A minibinder against a Winogradskyella LytTR-type domain

A tyrosine in a loop of the target, an HTH LytTR-type domain-containing protein from an unclassified Winogradskyella, offered both an aromatic face and a hydroxyl group to a helical minibinder of 76 residues. All structures and binding outcomes described here were computed, not measured.

Target sequence: MVLNKKITHKFKNTITLKGDNKLDVLKILPEDLVCISSADNYIEVNYLIQDKLHKKLLRNTLKGIQNELPYLLKVHRSHLINPSHFKEWNGSSSIILTEIKVPVSKNYKAALLEVI

Starting binder: SSSELFIFFIGAAKFMIRRLSPEEIESDRVKERLFARLERRLRYAVGGDEEEFRRRRAELREAFDELWEEAREAAQ

Here is the predicted structure of the unmutated complex.
């Protein structure tokens, strides 16, 4: 809110997420990316527009996305998160992010605990 | 990629700062606590490469200080 009025242009760099189609492009500020989930040959990108959760399907893989965006943390075979959006644990096997709940697999807990 | 990592750290800083009260943005103690959180995440992200950590930390510190000052001025 306060930052939006006078922020220097260099702090407004976006990231780009692409599918296979030329029109399959999502360009957002990194802080607006919440998490990415996979199913088959698609990923579901969960992101914010004006603090409201939106979803976009892209033909891509979690591995491909994580290689390009190494800040994202894998918490489940099917889920990458932006750790900045972590709010709290929901029991022992899921976490609450901004507007969405994501499962966390046993093998991924140690890495998550190091960054929250 | 290397440039995408830095952009995400800036995004994390923006996320943390915009949630601060007017009192908190004036506090050097709060400022250094937030940077310490970013620093810990950065050390994890670079995986023990001390030279890379120092280089990226210096870059992040400079950007963080500038972002902090912009936010503090905007809150006045």
């Amino acid at each position: 809110m306060v930052l939006n009025k006078k922020i220097t242009h260099k702090f407004k760099n976006t990231i780009t997420l692409k599918g296979d189609n030329k029109l399959d492009v999502l360009k957002i500020l990194p802080e607006d990316l919440v998490c990415i989930s996979s199913a088959d040959n698609y990923i579901e990108v969960n992101y914010l527009i004006q603090d409201k959760l939106h979803k976009k399907l892209l033909r891509n893989t979690l591995k491909g996305i994580q290689n390009e965006l190494p800040y994202l943390l894998k918490v489940h075979r099917s889920h990458l998160i932006n750790p900045s959006h972590f709010k709290e644990w929901n029991g022992s096997s899921s976490i609450i992010l901004t507007e969405i709940k994501v499962p966390v697999s046993k093998n991924y807990k140690a890495a998550l605990l190091e960054v929250i | 990629s290397s440039s995408e990592l830095f952009i995400f750290f800036i995004g994390a800083a923006k996320f943390m700062i915009r949630r601060l009260s007017p009192e908190e943005i004036e506090s050097d103690r709060v400022k250094e606590r937030l940077f310490a959180r970013l620093e810990r995440r950065l050390r994890y992200a670079v995986g023990g490469d001390e030279e890379e950590f120092r280089r990226r930390r210096a870059e992040l510190r400079e950007a963080f200080d500038e972002l902090w000052e912009e936010a503090r001025e905007a809150a006045q």

That tyrosine, Tyr71, lay against Leu5, Phe8 and Phe9 of the binder's first helix and hydrogen-bonded to Arg41 of its third. The binder's first and fourth helices also met the target's Phe11. Each round made several changes to the template, the best binder so far, which was replaced only when a variant outranked it.

Round 1 combined F8V, A12L, R18A and L67I, and predicted binding was far worse than the template's. Binder Phe8 had filled a hydrophobic patch that included target Ile15, Pro30, Tyr71 and Leu72, while Ala12 and Arg18 only grazed the surface and Leu67 touched target Phe11. The variant could not be placed reliably, so the cause remained open.

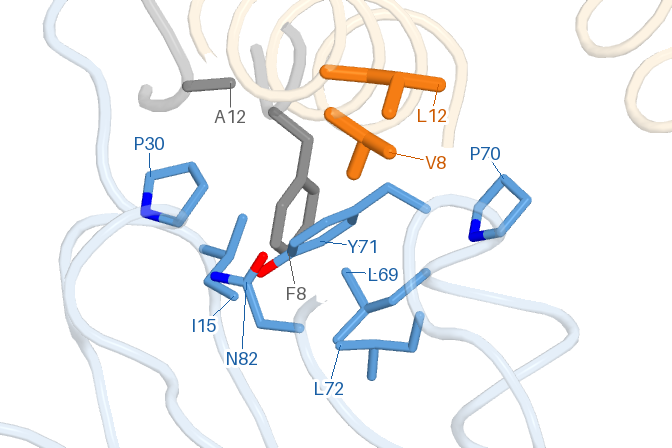
F8V and A12L near target Ile15, Pro30 and Tyr71, with old side chains gray, new ones orange and target residues blue. Only one of the repeated predictions is pictured each time, with dashes for its possible hydrogen bonds; some don't hold up in repeat predictions, and the text doesn't count them.

In round 2, Y44I, A63W and E66S were predicted to reduce affinity sharply. Tyr44, in the binder's third helix, had spanned target Leu73, Ala111, Glu114 and Val115, whereas the shorter isoleucine reached only Glu114. Binder Ser66 replaced a salt bridge to target Lys10 with a hydrogen bond. Trp63 gained contact with target Phe11, apparently too little to compensate.

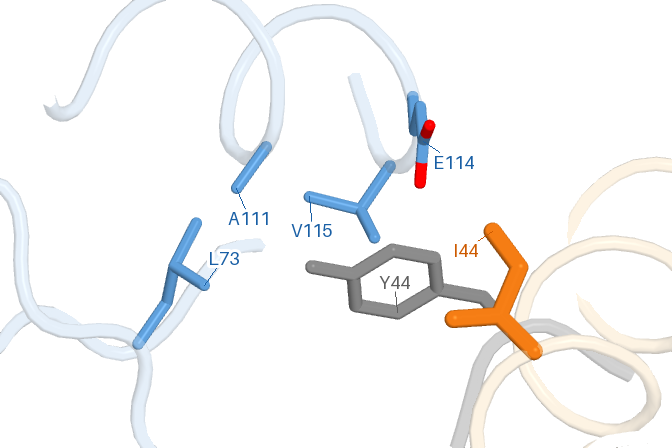
Y44I beside target Leu73, Ala111, Glu114 and Val115.

The round 3 variant, with G11N, R41Q, E70I and A71V, seemed in the model to bind much less strongly than the template. As the binder shifted, its Gln41 kept a hydrogen bond to the backbone of target Val115 but lacked arginine's bonds to Tyr71 and Ser84. Binder Ile70, having no polar group, gave up the bond to target Thr8, and Asn11 brought a side chain against target Pro30 and Glu31.

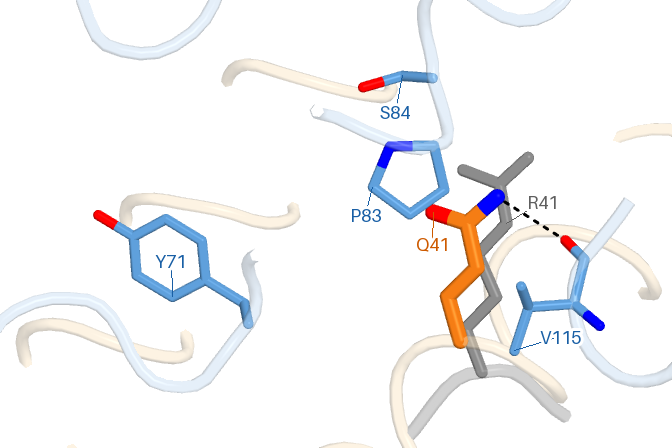
R41Q with target Tyr71, Pro83, Ser84 and Val115.

With E66R, L67E and E70Y in round 4, the predicted interaction lost much of its strength. All three positions lay in the binder's fourth helix, against target Phe11. No dependable complex emerged, but arginine would have faced the like charge of target Lys10, and glutamate at 67 would have put a charge against an aromatic ring.

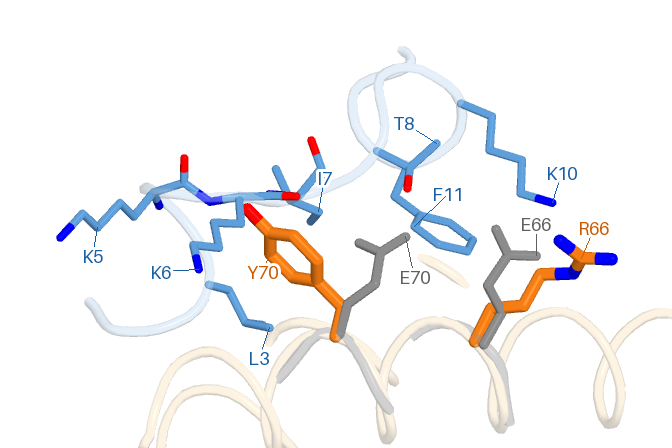
E70Y and E66R, laid onto the earlier pose, near target Thr8, Lys10 and Phe11.

Round 5 tried S1E, L5V and K14M, and computed binding was far poorer. Binder Lys14 had formed a salt bridge with target Glu31 and a hydrogen bond to the backbone of Phe11, neither of which methionine could reproduce. Valine would also have had less reach toward target Pro70 and Tyr71. These remained inferences, since the variant's placement was uncertain.

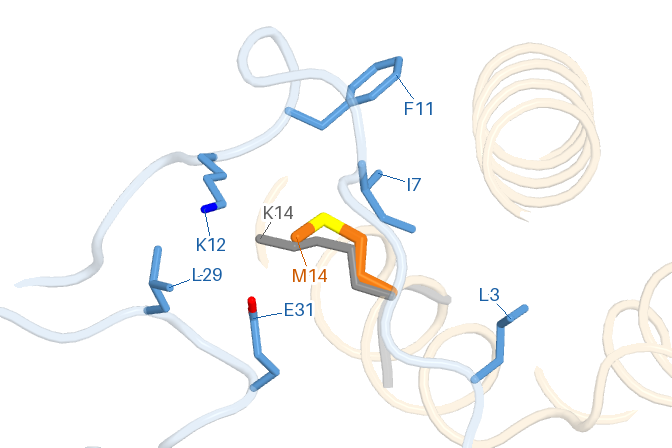
K14M near target Phe11 and Glu31.

S3A, I7E and A58P, in round 6, were predicted to lower affinity. Only position 7 touched the target, where glutamate traded isoleucine's contacts with Asn13 and Pro30 for hydrogen bonds to the backbone of Lys12 and Asn13. The binder moved, and its Lys14 lost the bond to target Phe11. Proline may also have strained the fourth helix.

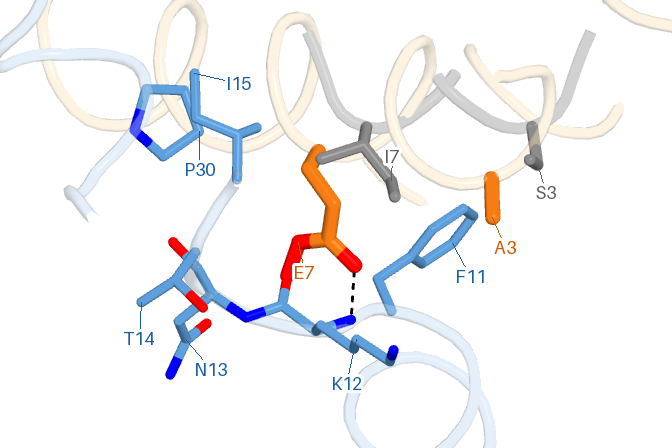
I7E and S3A, with target Lys12, Asn13 and Pro30.

Round 7 brought I7N, F8P, K14R and E52L, and the modelled variant appeared to bind far more weakly. Binder Asn7 bonded to the backbone of target Asn13, and Arg14 kept the salt bridge to Glu31. Pro8 retained only Pro30 and Tyr71 of the target's hydrophobic patch. Lacking a backbone NH, proline probably disturbed the first helix, whose opening residues lost contacts.

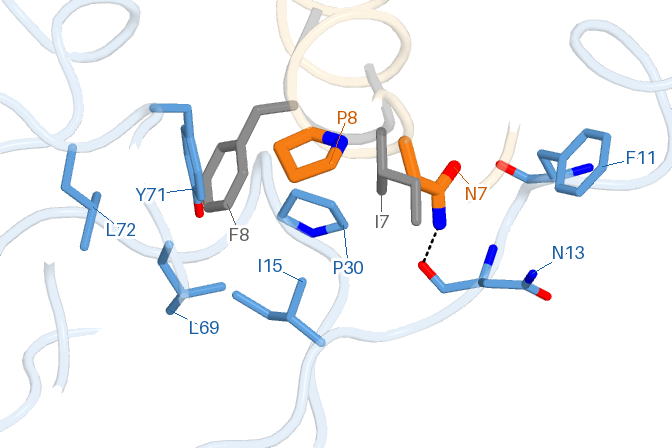
F8P and I7N near target Asn13, Pro30 and Tyr71.

In round 8, F15H, Y44A and L67M left the computed interaction much weaker than the template's. Binder His15 exchanged contacts with target Glu31 and His85 for a backbone hydrogen bond at Ser84, and Met67 stayed against target Phe11. Ala44 merely brushed target Val115, so the loss of the tyrosine's broad surface was again a plausible cause.

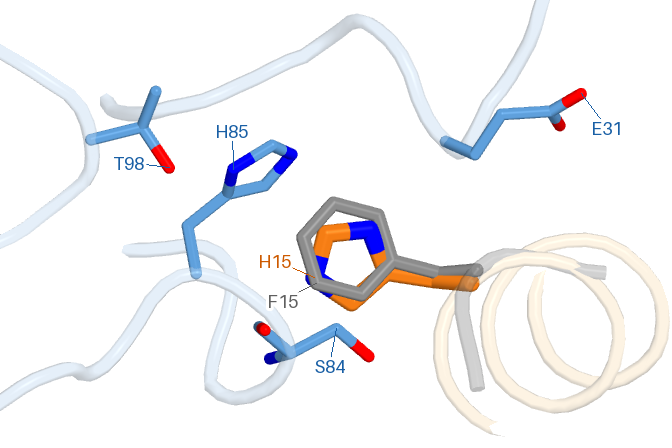
F15H with target Glu31, Ser84 and His85.

For E4V, F8L, A12E and Y44I in round 9, the binding prediction was far worse. The variant found no trustworthy position on the target. It had shortened binder Tyr44 once more, removed the ring of Phe8 and introduced a charge near target Tyr71 and Ser84, and these effects could not be separated.

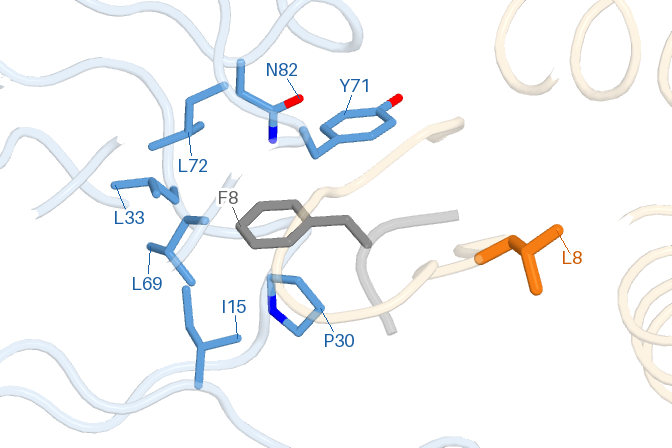
F8L, laid onto the earlier pose, near target Ile15, Pro30 and Tyr71.

Round 10 combined K14R, M16L and R41I, which were predicted to enhance affinity. Binder Ile41 gave up arginine's hydrogen bonds and settled against target Pro83 and Val115, a nonpolar surface suited to a branched hydrocarbon. Leu16 reached target Ser84, although Arg14 now only skimmed the target. In the shifted complex, binder Arg19 paired with target Asp51 and Arg37 bonded to the backbone of Pro83. All three changes entered the template.

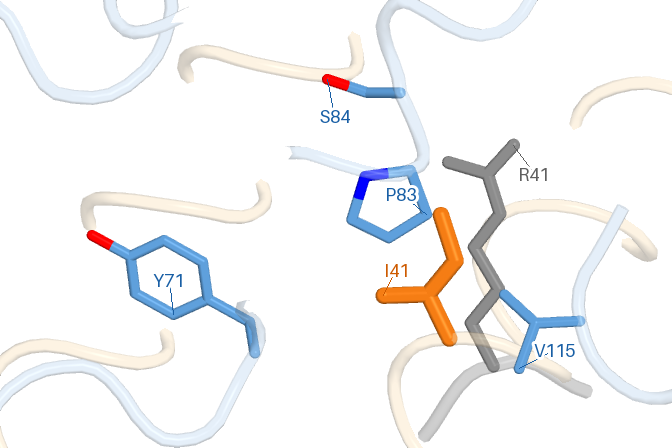
R41I with target Tyr71, Pro83, Ser84 and Val115.

The round 11 variant, carrying F8P, I10A, E62K and A75V, seemed by prediction to bind far less strongly than this new template. Binder Pro8 touched only target Tyr71, and Ala10 lost isoleucine's contact with target Phe11. The other two positions lay off the interface. Binder Arg37 and Arg40 lost hydrogen bonds to the target backbone, perhaps because proline again upset the first helix and moved the whole binder.

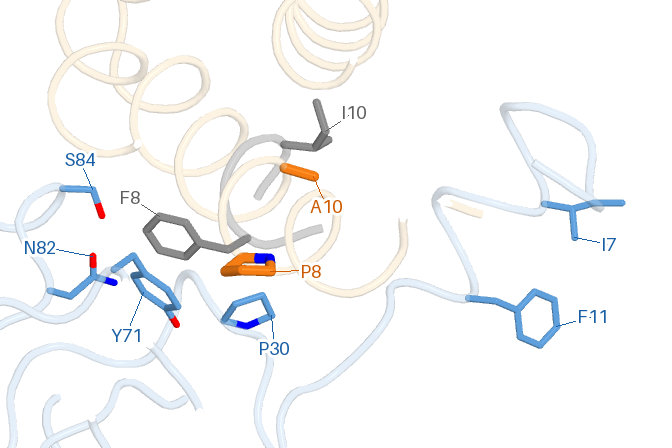
F8P and I10A near target Phe11, Pro30 and Tyr71.

With F6L, G11A and A45Y in round 12, the modelled interaction lost strength. Locally the changes looked harmless: binder Leu6 still met target Phe11, Ala11 touched Pro30 and Glu31, and Tyr45 bonded to the backbone of Tyr71. The added bulk may have unsettled the fit, however, since binder Ile7, Phe8 and Phe15 each lost contact and Arg19 came near the like charge of target Lys87.

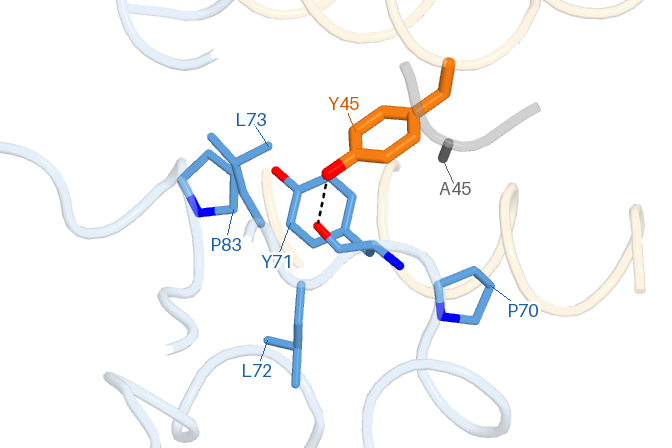
A45Y beside target Pro70, Tyr71 and Leu72.

Round 13 tested L16F, R19M, E62G and E70L, and predicted binding was far worse. Binder Phe16 lost leucine's contact with target Ser84, and neutral Met19 could not keep the salt bridge to target Asp51. Leu70 gained only a glancing touch of target Ile7. Glycine at 62, although away from the target, may have loosened the fourth helix.

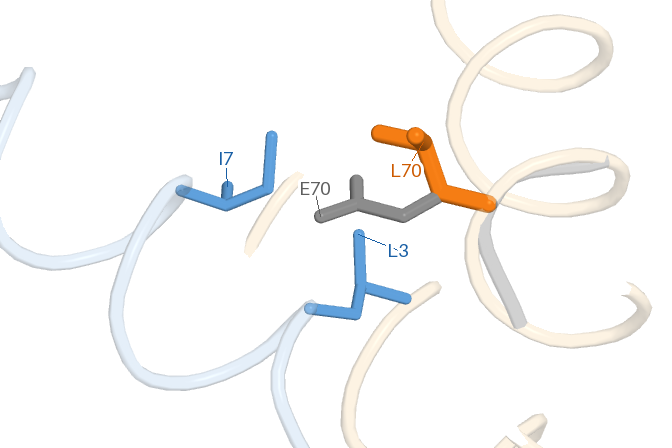
E70L near target Leu3 and Ile7, with the old binder laid onto the new pose.

In round 14, L5F, F15Y and L16F were predicted to cut affinity steeply. Binder Phe5 met target Pro70, Tyr15 added hydrogen bonds to His85 and Thr98, and Phe16 stayed against Ser84. Meanwhile binder Arg37 and Arg40 lost their bonds to the backbone of target Ser84 and Val115, suggesting that larger side chains on the first helix held the third away.

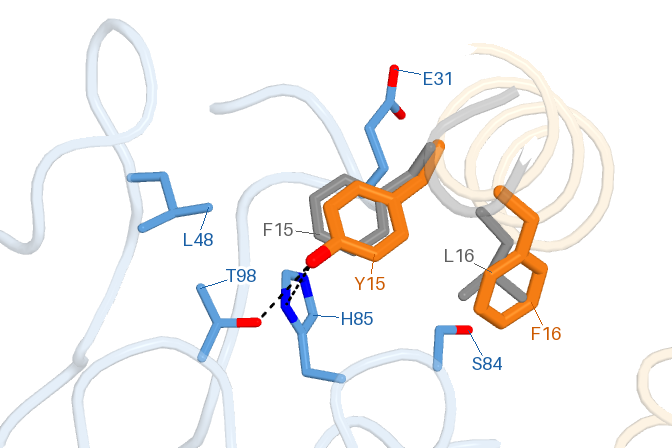
F15Y and L16F with target Glu31, Ser84, His85 and Thr98.

Round 15 introduced F6L, I7N, F8G and R56V, and the variant appeared in the model to bind more strongly. Binder Asn7 hydrogen-bonded to the backbone of target Asn13, while Gly8 gave up nearly all of phenylalanine's contacts and Leu6 left target Phe11. Removing the ring may have let the helix settle differently, for binder Leu5 and Phe9 now met target Tyr71 and Arg14 bonded to the backbone of Phe11. All four changes were kept, including Val56 outside the interface. F6L and I7N had each appeared in weaker variants, so context evidently mattered.

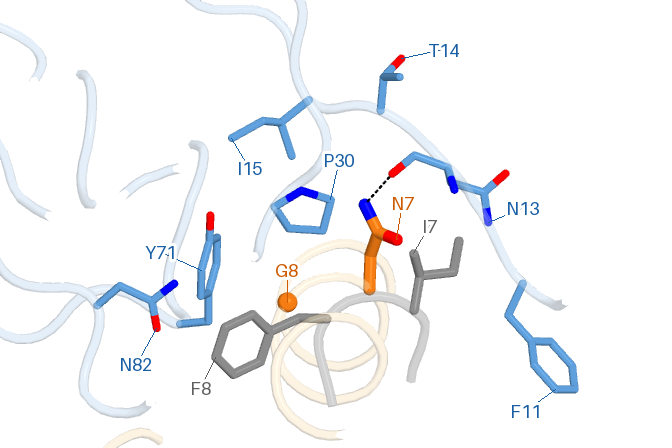
I7N and F8G near target Asn13, Pro30 and Tyr71.

With S1Q, N7Y, G11R and A74W in round 16, the computed interaction lost a great deal of strength. The variant could not be positioned with any certainty. Tyrosine removed the amide with which binder Asn7 had bonded to target Asn13, and arginine probably lacked room where Gly11 had approached target Pro30 and Glu31.

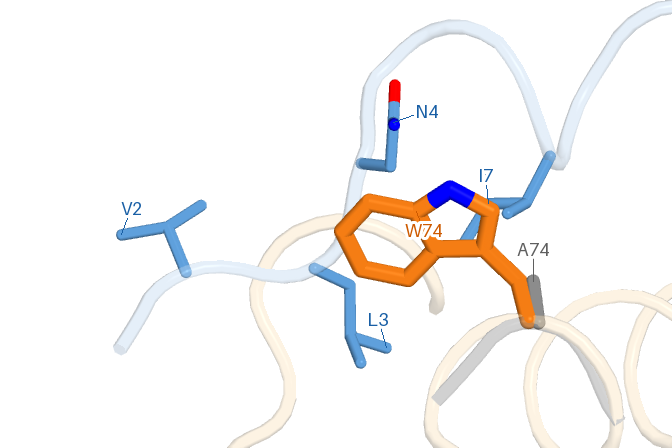
A74W, laid onto the earlier pose, near target Leu3 and Ile7.

Round 17 made F9M, I10A, F15V and A63V, and predicted binding was better. Binder Val15 kept phenylalanine's contacts with target Glu31, Ser84 and His85, while Met9 only brushed Tyr71. Ala10 and Val63 still touched target Phe11, and Leu6 joined them. The smaller side chains of the first helix may have eased the shift that paired binder Arg18 with target Asp51. All four changes were carried forward.

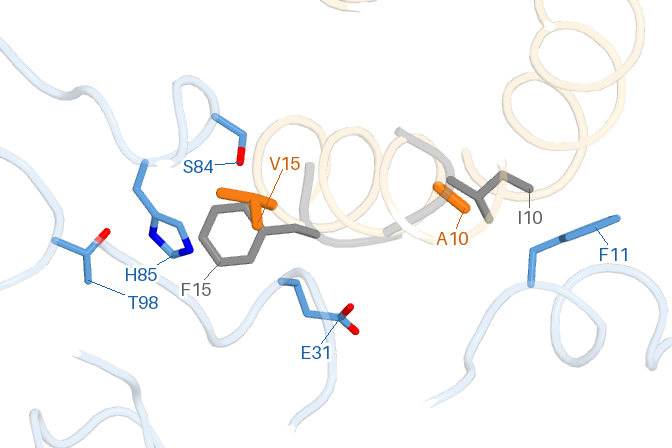
F15V and I10A with target Phe11, Glu31, Ser84 and His85.

N7D, R14E and R40E, in round 18, were predicted to reduce affinity greatly. Binder Arg14 had formed a salt bridge with target Glu31, and Arg40 had bonded to the backbone of Glu114. No reliable complex was obtained, but glutamates would probably have been repelled by both acidic residues, and aspartate lacked the hydrogen-bond donor of Asn7.

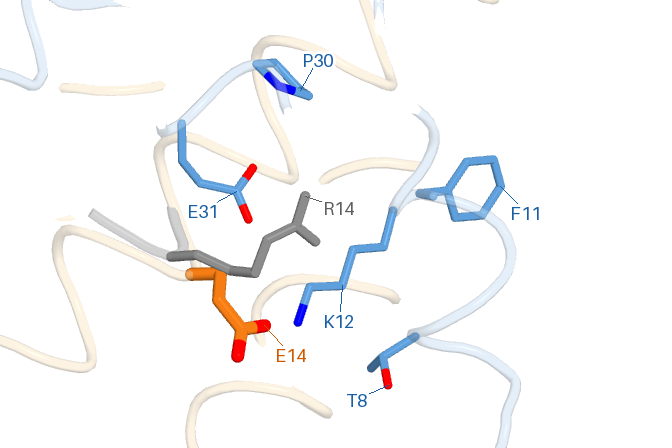
R14E, laid onto the earlier pose, near target Phe11, Lys12 and Glu31.

The round 19 variant, with N7Q, M9L, A12H and I41V, seemed in the model to bind less strongly. Binder Gln7 still touched target Asn13 but lost the backbone hydrogen bond, perhaps being too long. Leu9 left target Tyr71, His12 met Pro83 and Ser84, and Val41 exchanged Val115 for Tyr71. Binder Leu6 also lost its contact with target Phe11.

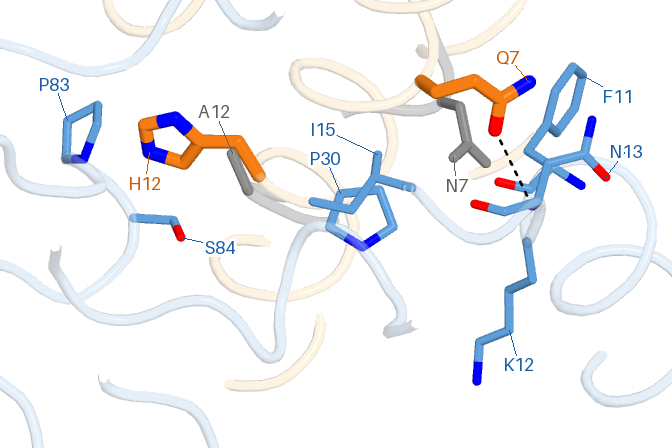
N7Q and A12H near target Asn13, Pro83 and Ser84.

The best design was therefore that of round 17, which also carried the changes of rounds 10 and 15. Its modelled interface was confident and its predicted binding far better than that of the starting binder.

Final binder: SSSELLNGMAGAARVLIRRLSPEEIESDRVKERLFARLERILRYAVGGDEEEFRRVRAELREVFDELWEEAREAAQ

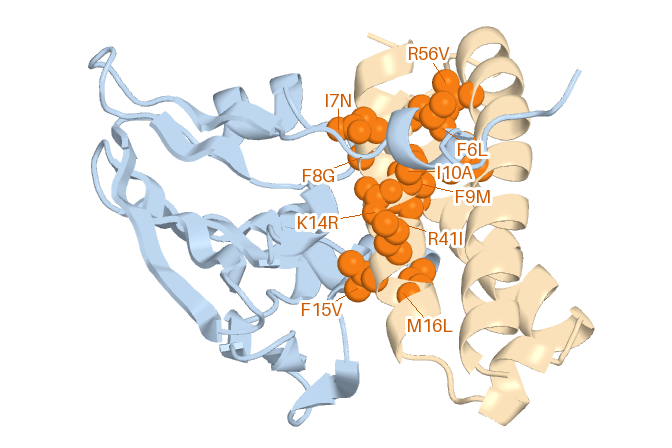
The final complex, with the target pale blue, the binder pale orange and side chains that differ from the start as orange spheres.

Because changes always came in groups, the preferences of this target were inferred from patterns. On the binder's first helix, the predictions favored small side chains: glycine at 8 and 11, alanine at 12 and valine at 15. They favored asparagine at 7 for the backbone of target Asn13, leucine at 16 against Ser84, and modest nonpolar residues at 6, 10 and 63 around target Phe11. On the third helix, they favored isoleucine at 41 against target Pro83 and Val115, and tyrosine at 44, which in the final complex lay on target Leu73 and bonded to Gln66 and the backbone of Leu72.

Binder arginines supplied much of the polar interface. Arg14 and Arg18 paired with target Glu31 and Asp51, Arg19 bonded to the target backbone from Ser84 to Phe86, and Arg37 and Arg40 reached it at Pro83, Glu114 and Val115. On the fourth helix, binder Glu70 bonded to target Thr8. The predictions disfavored variants with proline in a helix, added bulk at 11, 12 or 16, a shorter residue at 44, or acids in place of the arginines at 14 and 40.